# Tuning an antibody against a toxin-antitoxin repressor

A lone phenylalanine sits on a helix, the only aromatic residue in a site that mixes greasy side chains with glutamates and lysines. It belongs to our target, a cytotoxic translational repressor of a toxin-antitoxin stability system from Hyphomicrobiales. The binder is an antibody Fv, and each new design mutates the current lead, the best design so far. Every structure here is a model, and every gain, loss or tie is computed rather than measured.

Target sequence: MSVELSLTSTFEKSIKKLPPDRQKGVKSKLSLFLQNPKTNSLRYRVLEPFDDIFIINGKGGDRIILKRISDKEYEVLDVGPHDNVYRRWNRRSLAPA

Starting antibody: VH: EVQLVQSGAEVKKPGASVKVSCKASGYTFTSVPIHWVRQAPGQGLEWMGRIYIYLDLPNYAQKFQGRVTMTRDTSISTAYMELSRLRSDDTAVYYCARRRMDYWGQGTLVTVSS VL: QSVLTQPPSVSEAPRQRVTISCSGSSSNIGYSDVHWYQQLPGKAPKLLIYYNNKRSAGVSDRFSGSKSGTSASLAISGLQSEDEADYYCAAWDKSLEANVFGGGTKLTVL

Here is the predicted structure of the unmutated complex.
């Protein structure tokens, strides 16, 4: 499946805060996403109640937040440890899928 | 304003290599991919591949696999395309373009003369 | 020998409407979105329509795109002399794992 990605300034700032091995893990997961967003190890899922915000797993406890711009284009909004990401996105309701 | 400025025209002999540069400005270079597309004289557009800058991840069209290398230097916001083992039918204008190919460089004429 | 098939040329009178067809297969147009590029003589291509029917920034609403099955169409209404250009369709081909272009259509405004 061919998708396009773009990165936001928030993602670029957040990724720099991770240790290098976790940065590599995030890059690996984004590479898988480009090939197939629904690859099992990504745990691709919608962030309720939104219909255009999605989450995939990074390495370990990291989560990657994406916005679907179109059927084939996503923006990578943010990344970080599960609790930090959910805290930053709390008022947007990170309800379980 | 978004700009992609490419290196100048080149003349090469068959068997040589060429490396074309594409310097980006007016946007965050790492945030979107760069594509490379060529156009032989009087012919249509041919996609060669793309590189996701942050990921350092190229994807090449099968026709060019083994002859093309796409790289970048984030410190100077510059993408590169290198084509090796040149032959006369590689004579073309080579373009870089960003993201969904929404902005294009001015093109670089590469002439391969026997 | 382009993967996507376009007529080599089309022509129409000023202020009239023209369509440019783009024919593909289930591995490209039937699978992925279509984009259209305008190339004025001596210039780099310019993105005109993306994701089948969305106009790029600054593109006149005289330009519209559509897709049905394995075919796509670019329509240009109110033709003007500055519309004379080559027009290319493009799509991702899942079998080739590459972006593919049509052979291009030369538009002449008579």
């Amino acid at each position: 499946m061919s998708v396009e990605l773009s990165l936001t300034s928030t993602f670029e700032k957040s990724i720099k805060k991770l240790p290098p091995d976790r940065q590599k893990g995030v890059k690996s997961k984004l590479s898988l996403f480009l090939q197939n967003p629904k690859t099992n190890s990504l745990r691709y899922r919608v962030l309720e109640p939104f219909d255009d915000i999605f989450i995939i797993n990074g390495k370990g406890g990291d989560r990657i937040i994406l916005k679907r711009i179109s059927d084939k284009e996503y923006e990578v909004l943010d990344v970080g440890p599960h609790d930090n990401v959910y805290r930053r996105w709390n008022r947007r309701s990170l309800a379980p899928a | 304003e978004v700009q992609l400025v490419q290196s100048g025209a080149e003349v090469k002999k068959p068997g040589a290599s060429v490396k074309v540069s594409c310097k980006a400005s007016g946007y965050t270079f790492t945030s979107v991919p760069i594509h490379w597309v060529r156009q032989a004289p009087g012919q249509g557009l041919e996609w060669m591949g793309r590189i996701y800058i942050y990921l350092d991840l190229p994807n090449y069209a099968q026709k060019f696999q083994g002859r093309v290398t796409m790289t970048r230097d984030t410190s100077i916001s510059t993408a590169y395309m290198e084509l090796s083992r040149l032959r006369s039918d590689d004579t073309a204008v080579y373009y870089c373009a960003r993201r969904r190919m929404d902005y294009w460089g001015q093109g670089t004429l590469v002439t391969v003369s026997s | 020998q382009s993967v996507l098939t376009q007529p080599p040329s089309v022509s129409e009178a000023p202020r009239q409407r023209v369509t440019i067809s783009c024919s593909g297969s289930s591995s490209n147009i039937g699978y992925s979105d279509v984009h259209w590029y305008q190339q004025l003589p001596g210039k780099a291509p310019k993105l005109l329509i993306y994701y089948n029917n969305k106009r790029s920034a600054g593109v006149s609403d005289r330009f519209s795109g559509s897709k049905s099955g394995t075919s796509a169409s670019l329509a240009i209404s109110g033709l003007q002399s500055e519309d004379e250009a080559d027009y290319y369709c493009a799509a991702w081909d899942k079998s080739l794992e590459a972006n593919v272009f049509g052979g291009g259509t030369k538009l002449t405004v008579l």

Residues are numbered sequentially along each chain, not by an antibody scheme.

## 1. Heavy-chain Y54H/light-chain Y51S

This variant is predicted to be a much weaker binder than the current lead, our starting antibody. Heavy-chain Y54, in CDR-H2, lies against target L7, F11, I15 and K27. Histidine keeps L7 and I15 but trades F11 and K27 for E12. Light-chain Y51, in CDR-L2, rests on target S70 and E73 and hydrogen bonds to E73, while serine makes no lasting contact. New heavy-chain contacts with target V3 and E4 do not compensate, and either mutation could be responsible.

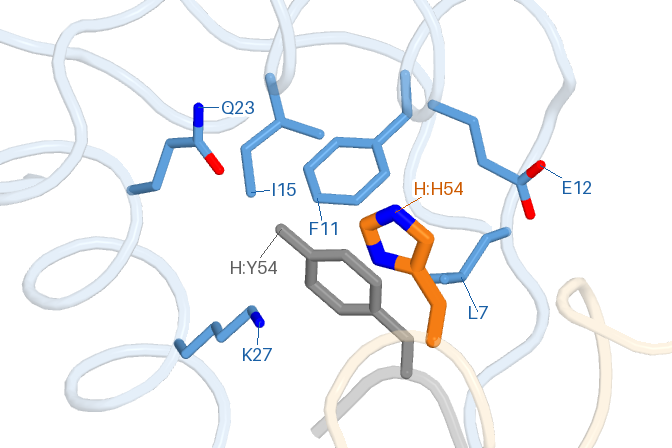
Heavy-chain Y54H near target L7, F11, I15 and K27, with the old side chain in gray, the new one in orange and target residues in blue. The close-ups each come from a single predicted structure, whose polar contacts are dashed; the description keeps to bonds found in a majority of the models.

## 2. Heavy-chain L55R

In the L55R variant, predicted recognition of the target is far poorer than in the current lead. This CDR-H2 leucine leans on target helix residues K27 and L30. With arginine, the complex cannot be modelled reliably. A long, positive side chain plausibly suits neither a leucine nor a lysine as a neighbor.

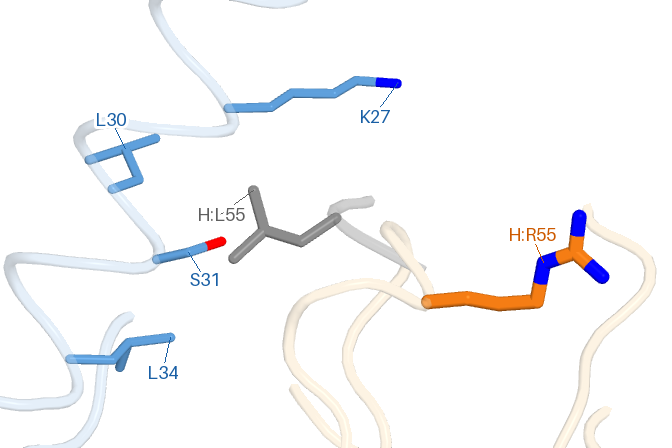
Heavy-chain L55R overlaid on the earlier design's pose, beside target K27, L30, S31 and L34.

## 3. Light-chain Y31L

Introduce Y31L and what you get is no real shift in predicted binding. The CDR-L1 tyrosine touches target M1, whereas the leucine version makes a backbone hydrogen bond to target K72. The ring appears dispensable, but with nothing gained, the lead stays.

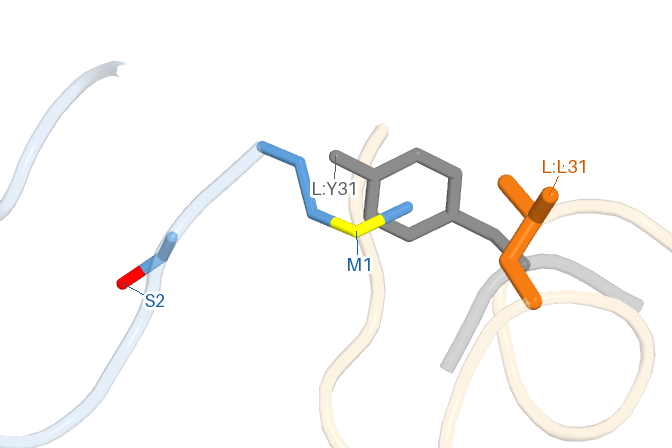
Light-chain Y31L with target M1 and S2.

## 4. Light-chain Y31K

Think of Y31K as a neutral mutation for predicted binding. Lysine gives up the contact with target M1 and only grazes target K72. Even a positive charge is tolerated, which suggests a peripheral position.

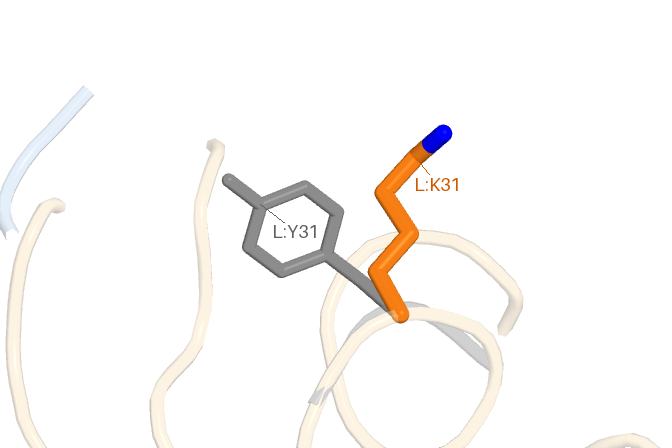
Light-chain Y31K, with the old binder overlaid on the new pose and no target residue close enough to draw.

## 5. Heavy-chain Y54H/R100Y

The Y54H/R100Y variant is expected to be a far weaker binder than the current lead. It removes both the tyrosine beside target F11 and the CDR-H3 arginine that forms a salt bridge with target E73, and no trustworthy complex emerges. Both designs containing Y54H have fared badly, though neither tests it alone.

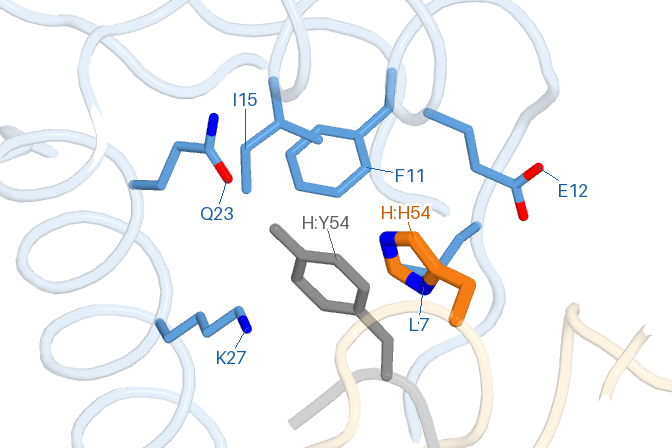
Heavy-chain Y54H with target L7, F11, E12, I15 and K27.

## 6. Heavy-chain T28S

In the T28S variant, predicted recognition improves over the current lead. The CDR-H1 threonine only brushes target E12, but serine hydrogen bonds to it. Shedding the methyl group may let the hydroxyl turn toward the carboxylate. T28S is carried forward.

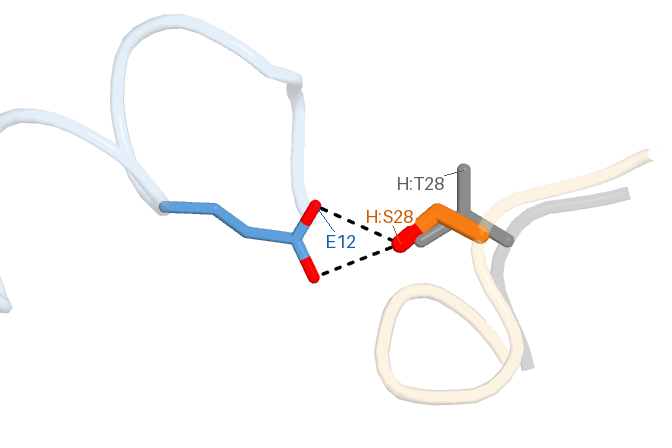
Heavy-chain T28S beside target E12.

## 7. Heavy-chain S31N

Introduce S31N and predicted binding stays about where it was. This CDR-H1 serine sits against target L7, and their backbones share a hydrogen bond. Asparagine preserves that and adds a hydrogen bond to target E12. Elsewhere, heavy-chain P33 meets target E4, and heavy-chain R99 forms a salt bridge with target E75. The extra contacts bring no clear benefit, so serine stays.

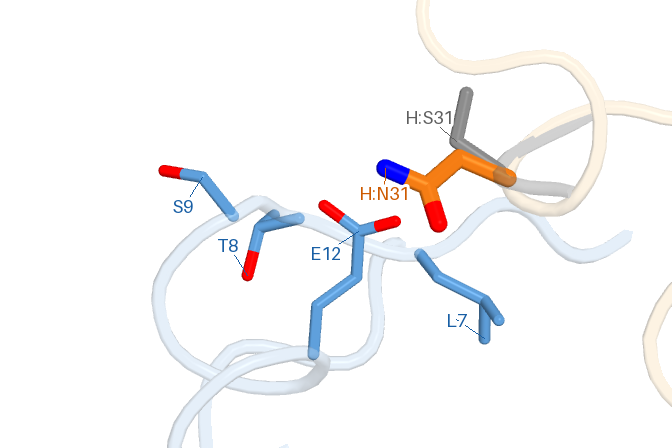
Heavy-chain S31N with target L7, T8, S9 and E12.

## 8. Heavy-chain S31T

Think of S31T as another neutral mutation in the predictions. Threonine holds on to target L7 and also touches target E12. The backbone hydrogen bond needs no particular side chain, which may be why serine, asparagine and threonine perform alike.

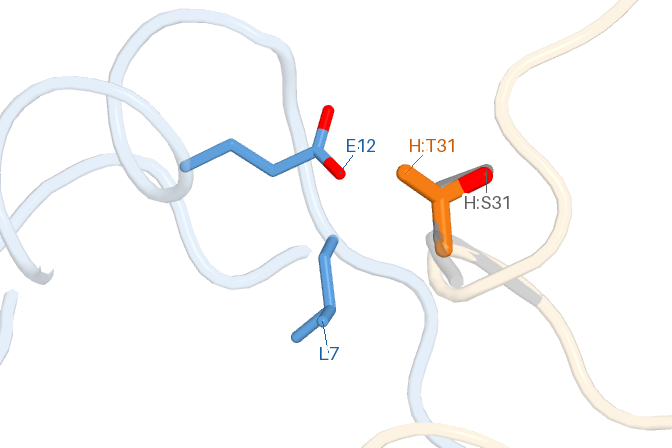
Heavy-chain S31T with target L7 and E12.

## 9. Heavy-chain S31E/Y52A

The S31E/Y52A variant is modelled as a weaker binder than the current lead. Glutamate keeps the bond to target L7 and reaches T8 and the backbone of S9, but puts negative charge near target E12. Heavy-chain S28 loses its bond to E12.

In CDR-H2, Y52 covers target L5 and L34 and hydrogen bonds to the L5 backbone, while alanine retains only a faint touch on L34. Repulsion, lost hydrophobic contact or both could explain the decline.

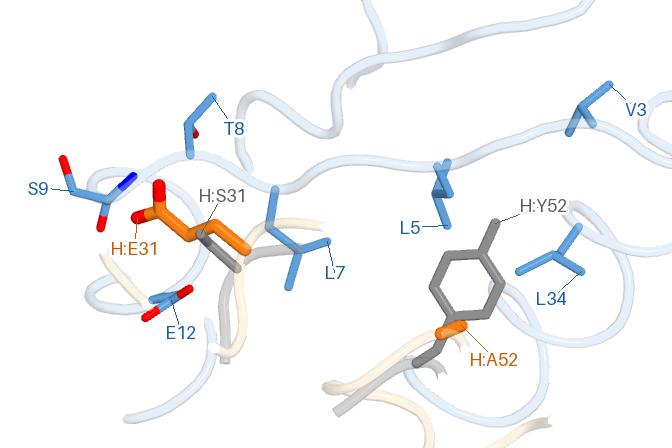
Heavy-chain S31E/Y52A with target L5, L7, T8, S9, E12 and L34.

## 10. Light-chain Y31I

In the Y31I variant, predicted recognition roughly equals that of the current lead. The tyrosine now rests against target K72, which isoleucine scarcely reaches. Leucine, lysine and isoleucine have all been tolerated here, so this contact probably contributes little.

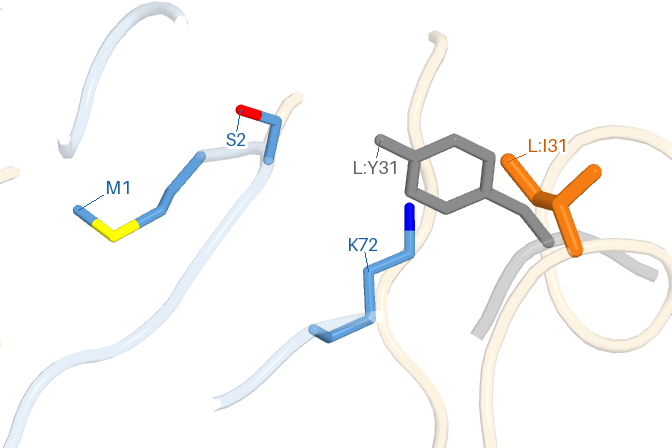
Light-chain Y31I with target M1, S2 and K72.

## 11. Light-chain Y51N

Introduce Y51N and you get essentially no change in computed binding. Asparagine abandons the tyrosine's hold on target S70 and E73, leaving a slight touch on E73. Since those contacts seem expendable, heavy-chain Y54H becomes the likelier cause of the drop in design 1.

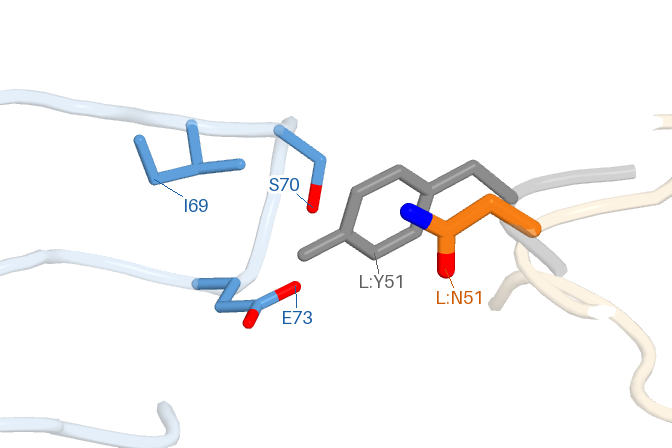
Light-chain Y51N with target I69, S70 and E73.

## 12. Heavy-chain T30E

Think of T30E as an upgrade to predicted binding. The CDR-H1 threonine hydrogen bonds to target E12, while glutamate only skims target L7 and E12. The contacts do not explain the gain, since a hydrogen bond disappears and an acid arrives near another acid. T30E joins T28S in the lead.

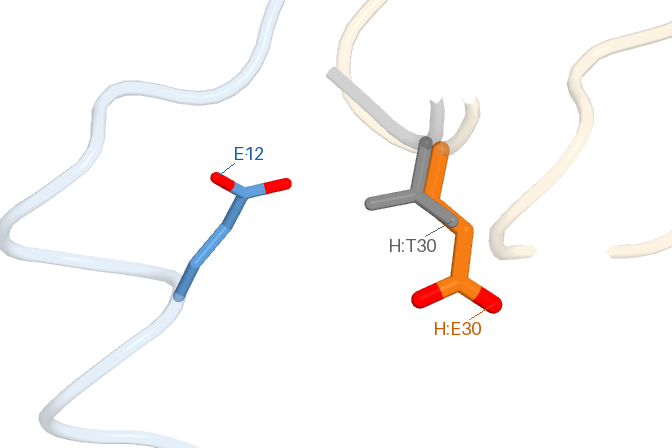
Heavy-chain T30E beside target E12.

## 13. Heavy-chain L55H

The L55H variant is predicted to be a much weaker binder than the current lead. As with arginine, replacing the leucine that meets target K27 and L30 leaves no dependable model of the complex. Both substitutes are more polar and differently shaped, suggesting that this spot favors a compact, nonpolar side chain.

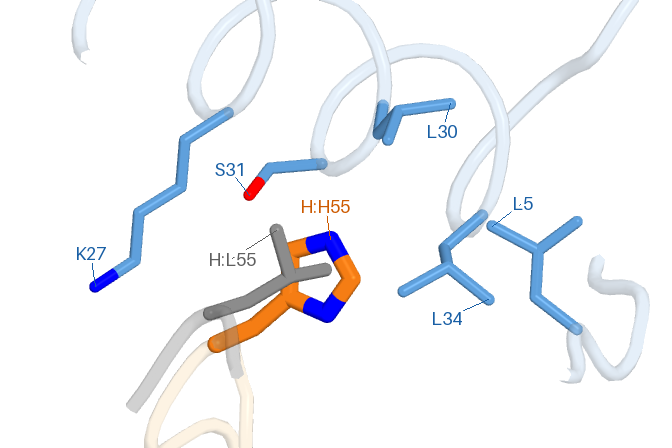
Heavy-chain L55H with target K27, L30, S31 and L34.

## 14. Heavy-chain S31Q/Y54R

In the S31Q/Y54R variant, computed recognition is far poorer than in the current lead. Glutamine maintains the serine's contacts with target L7. Arginine also stays by L7, but leaves target F11 and K27 to form a salt bridge with target E12, which loses its bond to heavy-chain S28. Heavy-chain R50 and R100 gain hydrogen bonds to target V3 and E4, respectively.

Position 31 has accepted other uncharged polar residues, so Y54R is the likelier problem, although it is not tested alone.

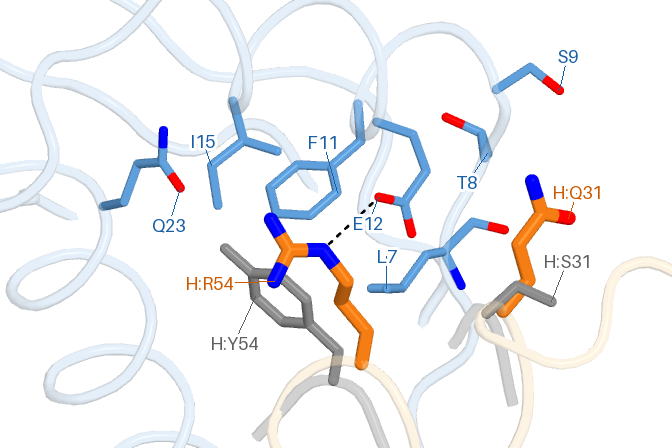
Heavy-chain S31Q/Y54R with target L7, F11, E12 and I15.

## 15. Heavy-chain Y52W

Introduce Y52W and predicted binding hardly moves. Tryptophan keeps target L34 and picks up M1, but gives up L5 and the hydrogen bond to its backbone. A large ring may be enough here, even without the hydroxyl. The lead is unchanged.

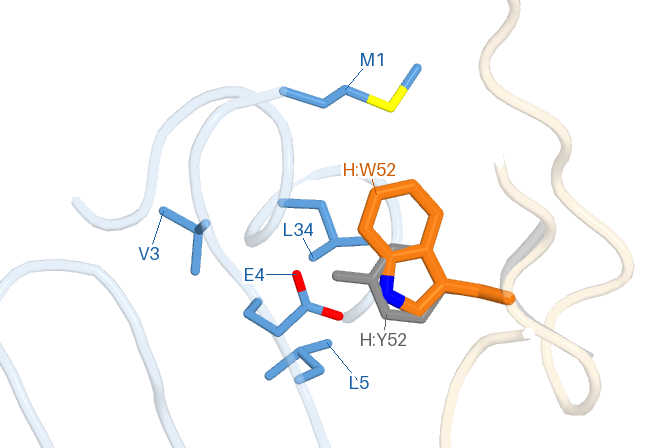
Heavy-chain Y52W with target M1, L5 and L34.

## 16. Heavy-chain R50F/light-chain Y51L

Think of this pair as a downgrade to predicted binding. Heavy-chain R50, in CDR-H2, forms a salt bridge with target E4, which phenylalanine exchanges for contact with target M1. The light-chain leucine makes no stable contact with the target. Heavy-chain Y52 and R99 find hydrogen bonds to the target's V3 backbone and S6, respectively, while heavy-chain L57 leaves target S31.

Because light-chain Y51N was neutral, suspicion falls on the lost salt bridge, but the two mutations cannot be separated.

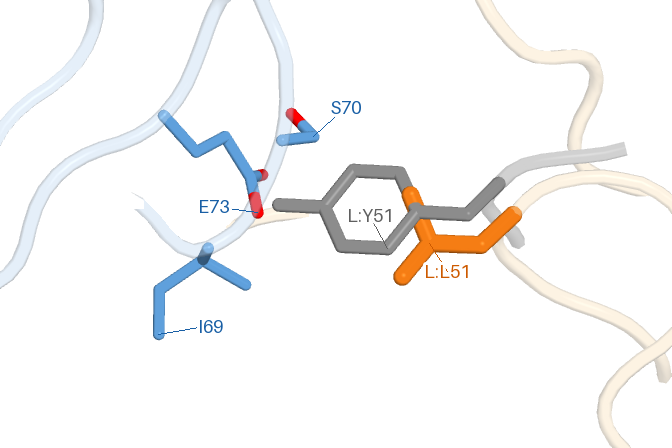
Light-chain Y51L with target I69, S70 and E73.

## 17. Heavy-chain Y54L

The Y54L variant is expected to be a far weaker binder than the current lead. Leucine touches the same target residues as tyrosine, L7, F11 and K27, so the contacts alone do not explain it. Perhaps the broad, flat ring fills this space in a way that leucine, histidine and arginine cannot. This time the loss traces to position 54 alone.

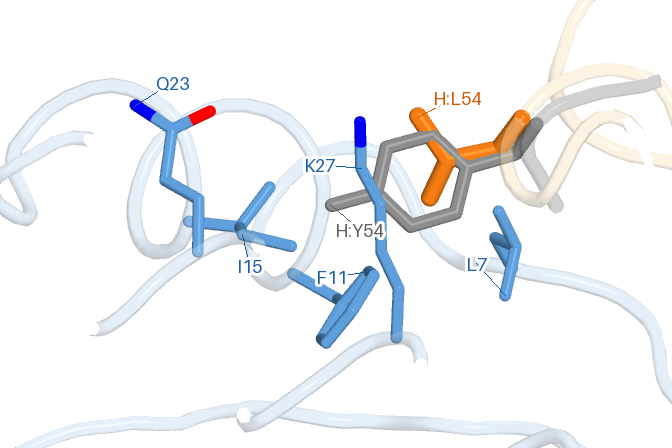
Heavy-chain Y54L with target L7, F11, I15 and K27.

## 18. Heavy-chain Y52F/light-chain Y51H

In this variant, predicted recognition improves over the current lead. Phenylalanine loses the hydrogen bond to the target's L5 backbone, but still covers L5 and L34 and adds E4. The light-chain histidine stays against target S70 and E73 and now hydrogen bonds to both. Heavy-chain R50 and L57 also gain contacts with target M1, and heavy-chain R99 with target E4.

A nonpolar ring among leucines and a polar ring beside serine and glutamate both make chemical sense. Neither can claim the gain alone, and both are kept.

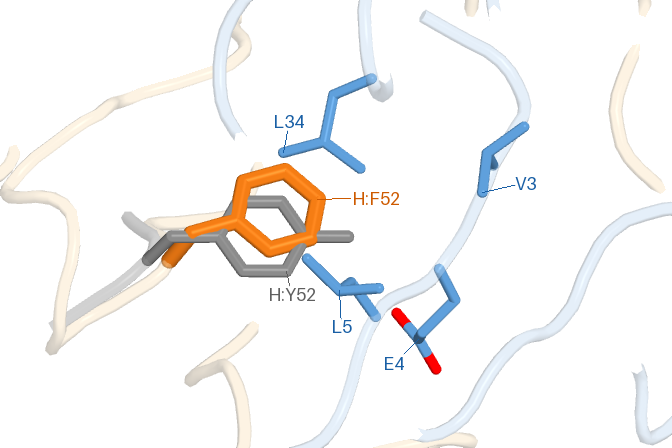
Heavy-chain Y52F with target V3, E4, L5 and L34.

## What this target wants

The best design combines heavy-chain T28S/T30E/Y52F with light-chain Y51H. It is predicted to bind far better than the starting antibody, with a confidently modelled interface.

Final antibody: VH: EVQLVQSGAEVKKPGASVKVSCKASGYSFESVPIHWVRQAPGQGLEWMGRIFIYLDLPNYAQKFQGRVTMTRDTSISTAYMELSRLRSDDTAVYYCARRRMDYWGQGTLVTVSS VL: QSVLTQPPSVSEAPRQRVTISCSGSSSNIGYSDVHWYQQLPGKAPKLLIYHNNKRSAGVSDRFSGSKSGTSASLAISGLQSEDEADYYCAAWDKSLEANVFGGGTKLTVL

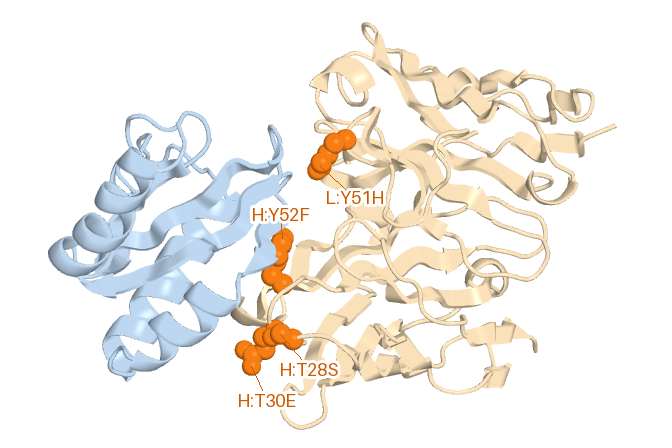
The whole final complex, with the target in pale blue, the antibody in pale orange and the side chains that differ from the start as orange spheres.

Above all, the predictions favor a hydrophobic CDR-H2. Keep heavy-chain Y54 against target L7, F11 and K27, and heavy-chain L55 against target K27 and L30. Heavy-chain position 52, over target L5 and L34, appears to suit an aromatic ring.

Around that core, the models favor partners for the target's glutamates. Heavy-chain R50 pairs with target E4, R99 with E73 and E75, and R100 with E73, although none of these arginines is tested alone. Serine at heavy-chain 28 offers a hydroxyl to target E12, and histidine at light-chain 51 bonds to target S70 and E73. Glutamate is favored at heavy-chain 30 for reasons that remain unclear. Heavy-chain 31 holds target L7 through its backbone and accepts small, uncharged polar residues, while light-chain 31 tolerates every replacement tried.

The predictions argue against swapping out heavy-chain Y54, even for another hydrophobic residue, and against polar or charged side chains at heavy-chain 55. More tentatively, they discourage shrinking heavy-chain 52 to alanine, putting an acid at heavy-chain 31, or removing the arginines that face the target's glutamates.